Q: What is the target, and where does the binder sit?

A: The target is an HTH asnC-type domain-containing protein. A 68-residue minibinder pairs a strand with one of its strands and lays helices against the neighboring helix and loop. Every structure described here, and every gain, loss or neutral effect, is a computational estimate rather than a measurement.

Q: The target sequence is: MLDETDRRLLTALQKNAHLTAQELGQQLNLSSSQAGRRRQRLEADGYIRGYHARLDPVRMGLNVQGFVQVHLGTHGPEHSASFARLMATRPEIVSVWTMTGDADYLLRVYCDDLPSLNRLIHDVLLPHQAVSRVHSQIVMDQLKQDGPLPT

The starting binder is: GLPPPQKVESSDPDETDRVYLIQQAALVRYRAVKARAEATGDPALKAEAAELHAYLKGFGIVIEKPKQ

Modelled complex:
């Protein structure tokens, strides 16, 4: 489905999403119309999921990045759905995964400070009837940003 | 003076808040010392950053609700 030119186009766009069809064509040795059609197809086929601004958390006053593992003591579709709805209400929780292994969920959170994280844990997560255990870890250094996906 | 790093297994919000405040203070100091060490290359600042890194690695906060 992807040819080598498509992969090069995706690499270029992950580095600079503001590239015009003309600039993409110049980099890929395509006409502007050829580059534009390839980009449009890759968008329509779902390889390009969207374009979004990336903010600096510290400049936004979000000084704590944490990973929170949650264990449910009570399992079942209604408990899982109820917990998912709760997590969706909280803007501090920016990512949620179900996990293999011991914890049921892994949450990536951004908070102003650690007391704010404690309030999220004690006022929002722990009161949910399904939750039995919460383990928090704080990012000391992020050594690599969320980088481009390999193509 | 920082108190020894703490491993907490408690559902008491006041206890976990206290431990988070200690951890917050250490994190702020770590980031400041690390930035100065990188800017200056000073070996004493690099050693202090390494001590704070090891200190922060010693924290563990696990909160388990009582059954029932």
């Amino acid at each position: 489905m992807l040819d080598e030119t498509d992969r090069r186009l995706l690499t270029a766009l992950q580095k600079n999403a503001h590239l015009t069809a003309q600039e993409l064509g110049q980099q890929l040795n395509l006409s502007s119309s050829q580059a534009g059609r390839r980009r449009q197809r890759l968008e329509a086929d779902g390889y390009i999921r969207g374009y979004h601004a990336r903010l600096d958390p510290v400049r936004m006053g979000l000084n704590v990045q944490g990973f929170v593992q949650v264990h449910l003591g009570t399992h079942g579709p209604e408990h899982s759905a109820s917990f998912a709805r709760l997590m969706a209400t909280r803007p501090e929780i920016v990512s949620v995964w179900t996990m293999t292994g011991d914890a049921d969920y892994l949450l990536r959170v951004y908070c102003d400070d650690l007391p704010s994280l404690n309030r999220l844990i004690h006022d929002v997560l722990l009161p949910h009837q399904a939750v039995s255990r919460v383990h928090s870890q704080i990012v000391m250094d992020q050594l690599k940003q969320d980088g481009p996906l390999p193509t | 003076g920082l108190p020894p790093p703490q491993k907490v297994e408690s559902s008491d919000p006041d206890e976990t808040d206290r431990v988070y405040l200690i951890q917050q203070a250490a994190l702020v100091r770590y980031r400041a010392v690390k930035a100065r060490a990188e800017a200056t290359g000073d070996p004493a600042l690099k050693a202090e950053a390494a001590e704070l890194h090891a200190y922060l690695k010693g924290f563990g906060i696990v909160i388990e609700k009582p059954k029932q």

How do they meet?

A: Binder strand 2 runs along target residues R133 to S136, and binder K65 reaches into the target loop around H128. Binder helix 1 covers target L114, P115, N118 and H122 and extends to D141, while helix 2 rests on M140. Residues numbered above 100 are always the target's; the others are the binder's unless stated.

Q: What happens with I63→W and K65→Y together?

A: The predicted effect is negative. Originally, I63 in strand 2 lies against H122 and L126, and K65 in the following loop hydrogen-bonds to the backbone of L126, H128 and V131. This candidate cannot be placed reliably on the target, so its contacts are unknown, and neither replacement can be blamed alone.

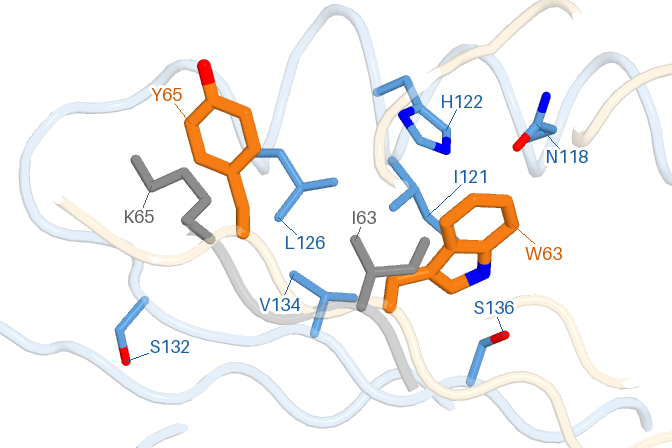
I63→W and K65→Y near target H122, L126, S132 and V134, with old side chains gray, new ones orange and target residues blue. Only one of the repeated predictions is pictured each time, with dashes for its possible hydrogen bonds; some don't hold up in repeat predictions, and the text doesn't count them.

Q: And G60→S, in strand 2?

A: It is predicted to improve binding, and this candidate becomes the running best. Glycine has no lasting target contact, whereas serine grazes H135. Elsewhere, E9 gains a salt bridge with R133, and I63 settles against I121. Serine may steady the strand, being less flexible than glycine.

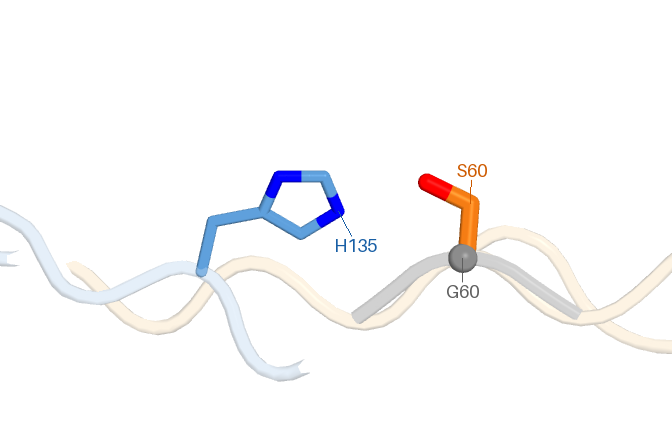
G60→S beside target H135.

Q: What about Y30→T with K65→E?

A: Predicted affinity decreases sharply. In helix 1, Y30 touches M140 and hydrogen-bonds to D141, while threonine holds neither. E65 keeps the backbone pairing with S132 but loses lysine's hydrogen bonds to the target loop. K34's packing against D141 and the E64 salt bridge with R133 also disappear. Either replacement could be responsible, or both.

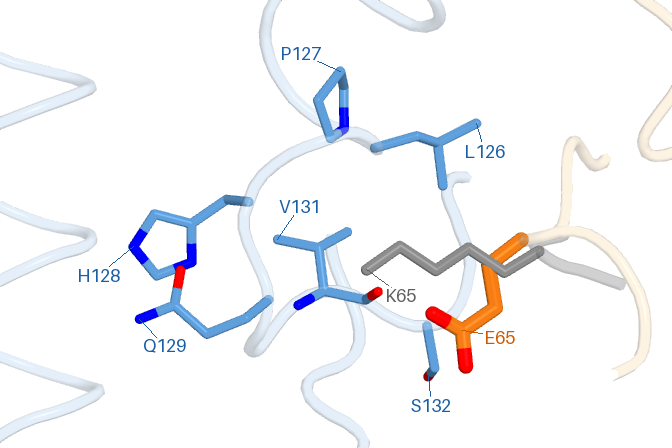
K65→E beside target L126, H128, V131 and S132.

Q: How does D17→E in helix 1 fare?

A: The modelled interface improves, so E17 joins S60 in the running best. Both acids only brush P115 and N118, and the salt bridges from E9 and E64 to R133 are lost. The contacts do not explain the gain.

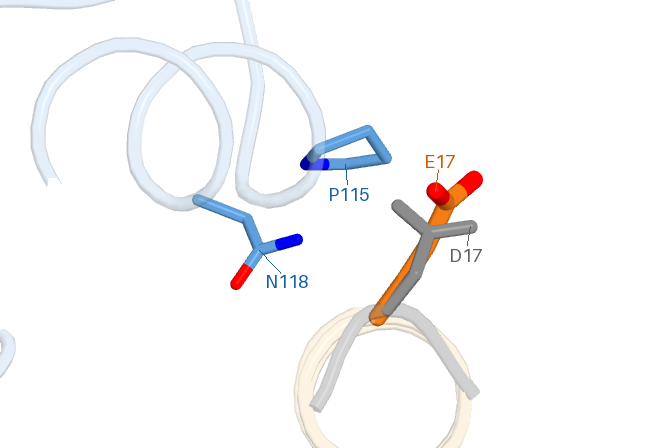
D17→E near target P115 and N118.

Q: What does I61→L do?

A: Predicted affinity is about the same, and I61 stays. Either residue in this strand 2 position pairs with S136 through its backbone, a bond that plausibly depends little on how the side chain branches.

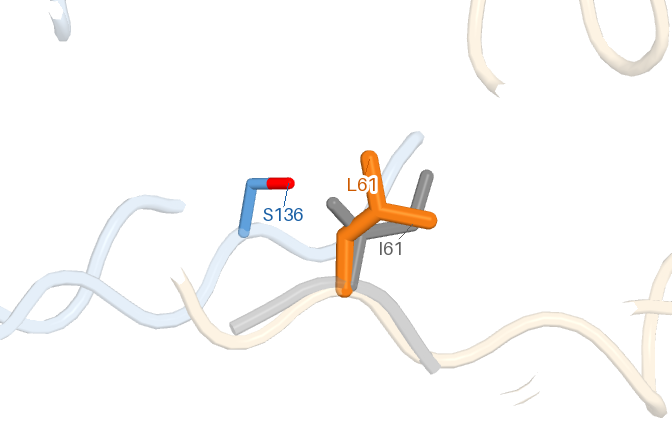
I61→L opposite target S136.

Q: And Y20→F, in helix 1?

A: This replacement is predicted to impair binding. Tyrosine nestles against L114, L117 and N118 and hydrogen-bonds to S136. Phenylalanine keeps that packing and adds I121, but has no hydroxyl for S136; K57 also leaves M140. The hydroxyl's bond seems to be worth more than the extra nonpolar contact.

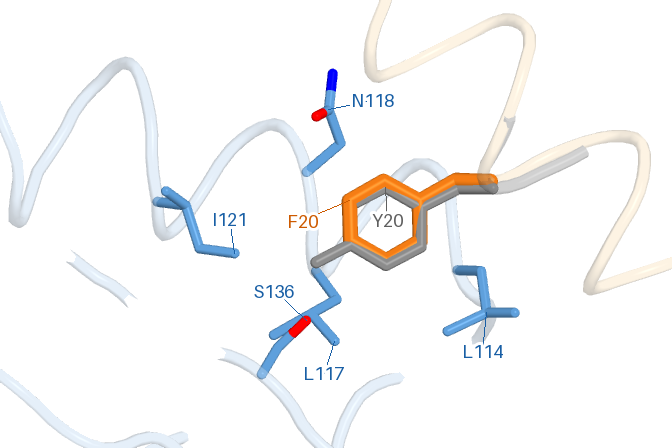
Y20→F among target L114, L117, N118, I121 and S136.

Q: What comes of E17→A?

A: The modelled interface deteriorates, so glutamate remains. Alanine still skims N118 but loses the light touch on P115, while E64 regains its salt bridge with R133. Since glutamate outperforms both aspartate and alanine, its reach may matter, though such faint contacts are thin evidence.

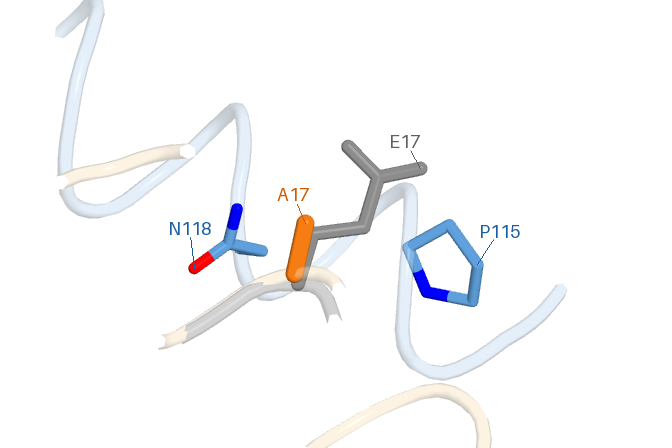
E17→A near target P115 and N118.

Q: What about K65→V by itself?

A: It is predicted to diminish binding. Valine preserves the backbone pairing with S132 and leans on that residue, but gives up packing with L126 and V131 and hydrogen bonds to the backbone of L126, H128, Q129 and V131. Lysine probably suits this loop because its long chain delivers a positive amine to backbone carbonyls, which valine cannot do.

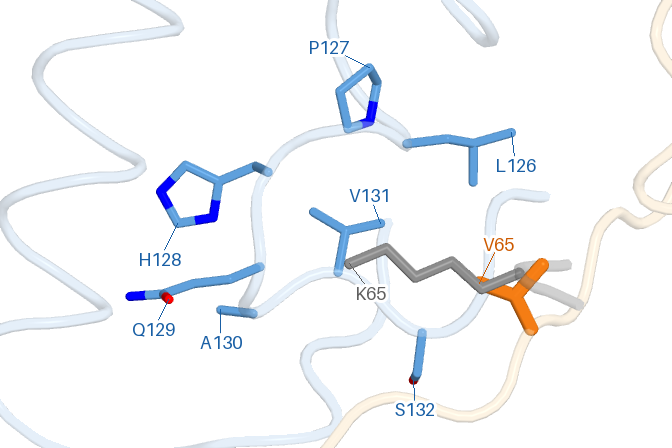
K65→V beside the target stretch from L126 to S132.

Q: How about L21→F, in helix 1?

A: The predicted effect is strongly negative. Both side chains rest on P115, and E64 gains a salt bridge with R133, so the contacts do not account for the drop. One possibility is that the larger, rigid ring fits poorly against the target helix.

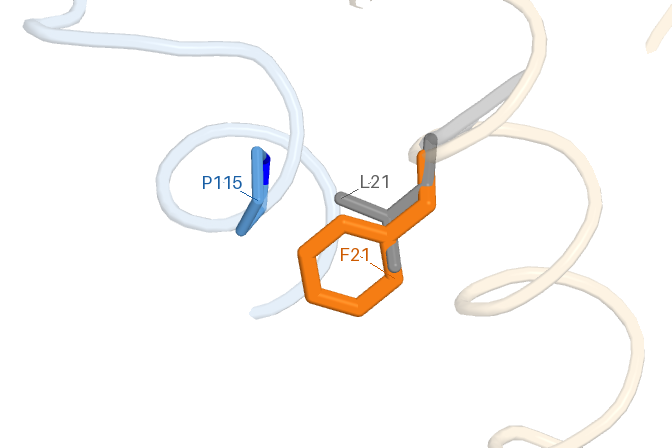
L21→F against target P115.

Q: And H53→V, in helix 2?

A: The predicted effect is neutral, leaving the running best unchanged. Histidine sits against M140, which valine hardly reaches, and Y30 loses its hydrogen bond and packing with D141. This end of the interface appears to tolerate some loosening.

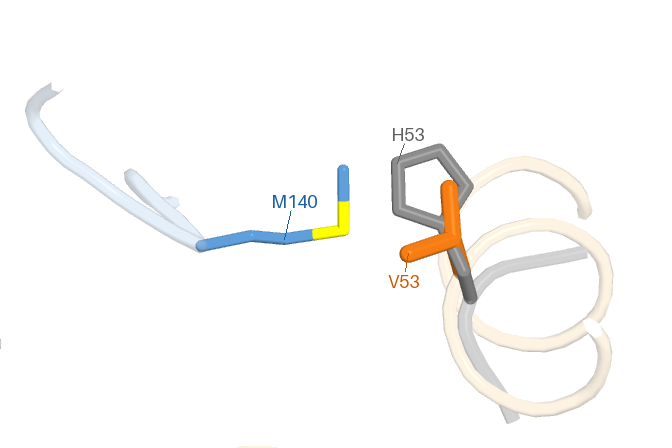
H53→V near target M140.

Q: What does I63→Y do?

A: Predicted affinity decreases. Tyrosine retains isoleucine's contacts with I121, H122 and L126 and the backbone pairing with V134, adding packing against V134 and a hydrogen bond to N118. However, Y20 loses L117 and L21 loses P115. The bulkier ring may win its own contacts by nudging helix 1 out of place.

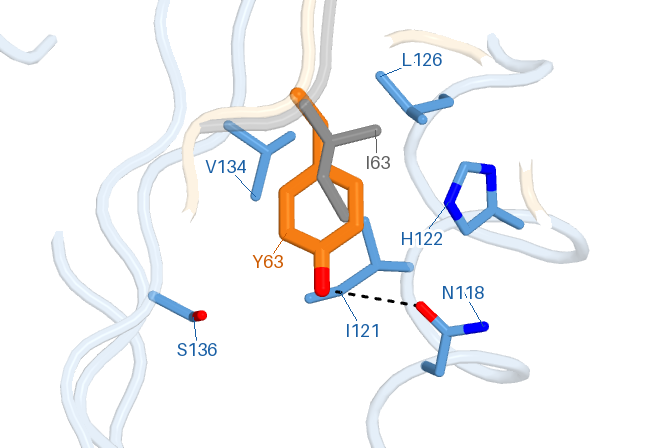
I63→Y among target N118, I121, H122, L126 and V134.

Q: What about R31→K, in helix 1?

A: The modelled interface is about as good as before, and R31 stays. Arginine hydrogen-bonds to the backbone of target N63 and V139, whereas lysine only grazes target N63 and M140. Meanwhile, R133 gains a salt bridge with E9 and loses contact with V62. Arginine's bonds look dispensable, at least with lysine in its place.

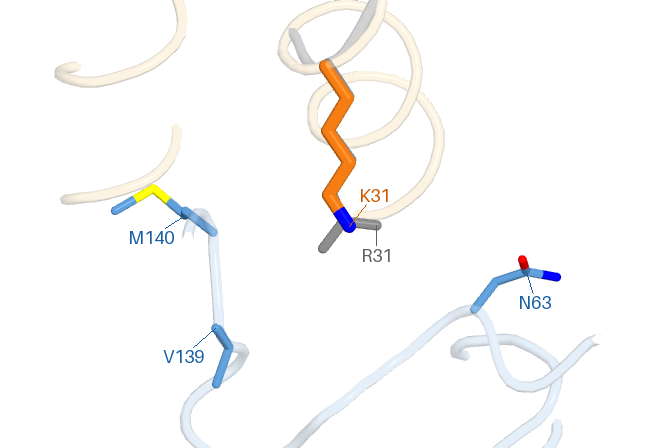
R31→K near target N63, V139 and M140.

Q: How does H53→R fare?

A: Predicted affinity holds roughly steady, so histidine is kept. Arginine maintains the contact with M140 and adds a salt bridge with D141, but K57 comes away from M140. The gain and loss may cancel.

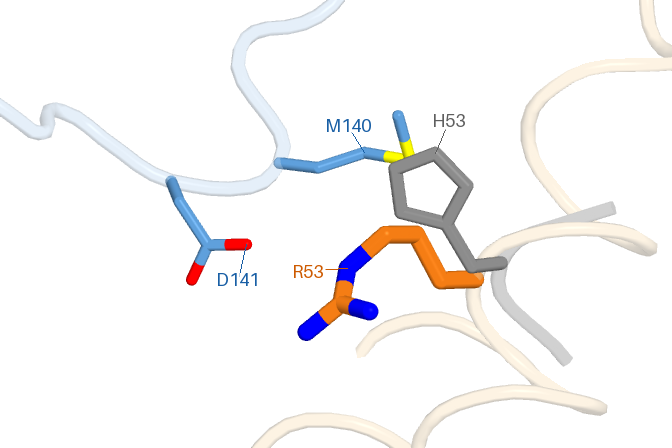
H53→R beside target M140 and D141.

Q: And its neighbor, A54→R?

A: It is predicted to leave binding essentially unchanged and is not carried forward. Neither side chain makes a lasting target contact from this position in helix 2.

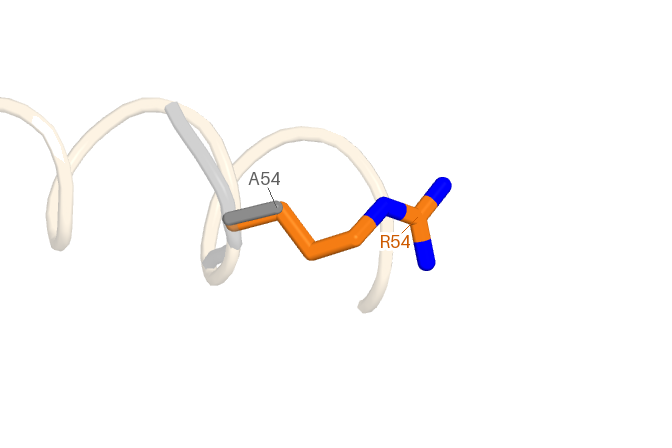
A54→R, with no target residue close enough to show.

Q: What happens with P13→K and E64→L?

A: The pair is predicted to boost binding, and both enter the running best. In helix 1, K13 keeps proline's backbone hydrogen bond to N118 and its contact with H122, and adds a salt bridge with the acidic D123. In strand 2, L64 lies against R133 as glutamate does. The new charge pair is a plausible contributor, but no candidate separates the replacements.

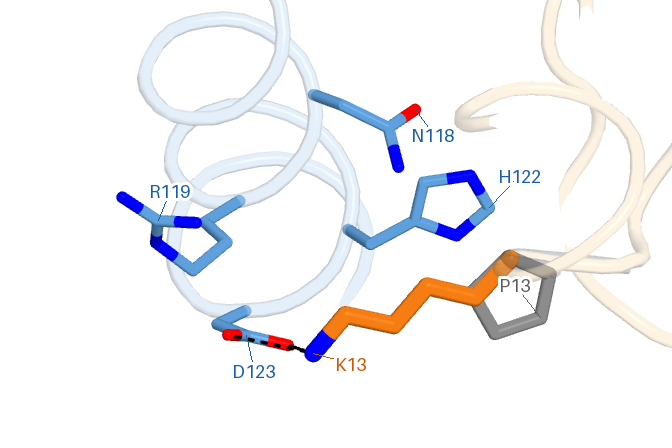
P13→K near target N118, R119, H122 and D123.

Q: What about K13→I with K65→D?

A: The modelled interface deteriorates greatly. I13 holds on to N118 and H122 but loses the D123 salt bridge. D65 keeps its S132 contacts but loses the hydrogen bonds to L126, H128 and V131. Elsewhere, R133 gains a salt bridge with E9 and loses V62. An acid facing backbone carbonyls is probably unfavorable, though its share of the loss is unknown.

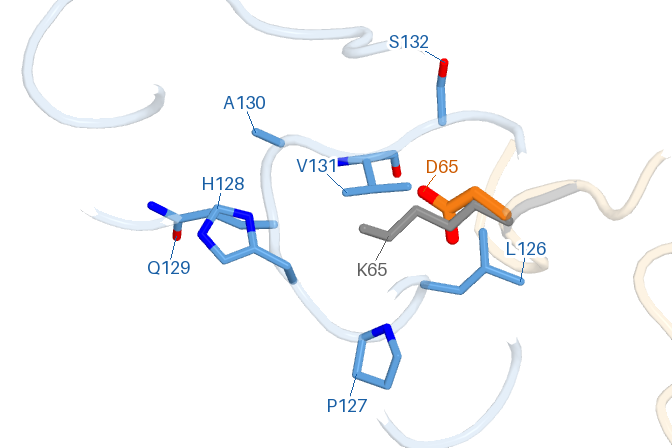
K65→D beside the target stretch from L126 to S132.

Q: And V28→N, in helix 1?

A: The predicted effect is neutral, and valine stays. Neither residue engages the target steadily, which may be why added polarity matters little here.

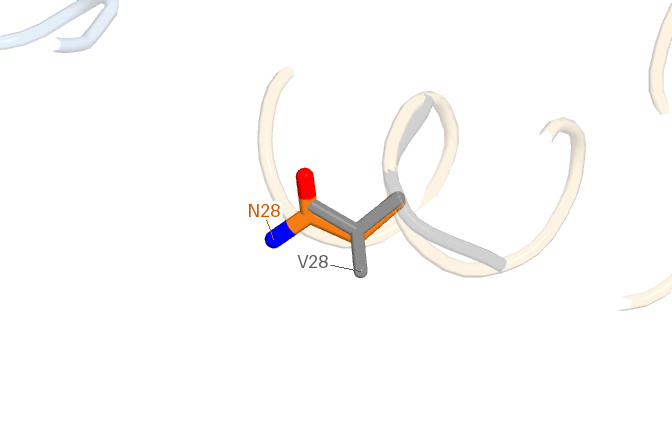
V28→N, with no target residue near enough to draw.

Q: Which candidate is best overall?

A: The one carrying P13→K, D17→E, G60→S and E64→L. Its predicted binding is far better than the starting binder's, and its interface is modelled with confidence.

Its sequence is: GLPPPQKVESSDKDETERVYLIQQAALVRYRAVKARAEATGDPALKAEAAELHAYLKGFSIVILKPKQ

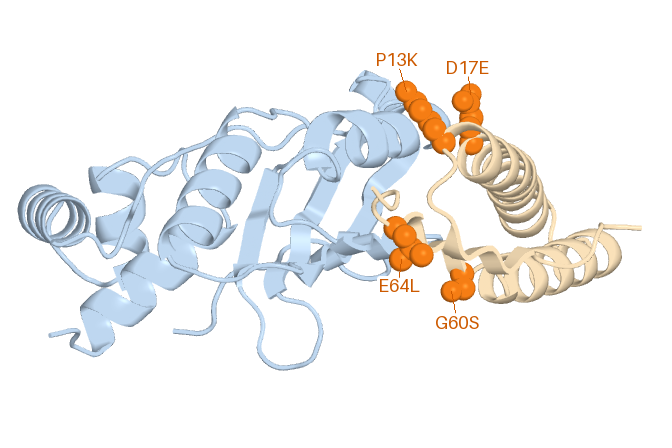
The final complex, with the target pale blue, the binder pale orange and side chains that differ from the start as orange spheres.

Q: What does this target want from a binder?

A: The predictions favor a strand paired with the target backbone at S132, V134 and S136, ending in a lysine at 65 that can donate hydrogen bonds to the target loop. Beside it, they favor medium-sized aliphatic side chains, I63 against I121, H122 and L126 and L21 against P115, and a tyrosine at 20 offering both a ring for packing and a hydroxyl for S136. They also prefer S60 and E17, for less clear reasons, and the combination of L64 with a K13 that reaches D123.

Positions 28, 31, 53, 54 and 61 tolerate the replacements tried, without predicted gain. The predictions argue against aromatic rings at 21 or 63, removing the hydroxyl at 20, shortening E17 and giving up K65. They also caution against trusting an added contact alone, since salt bridges to R133 appear in candidates that improve and in candidates that deteriorate.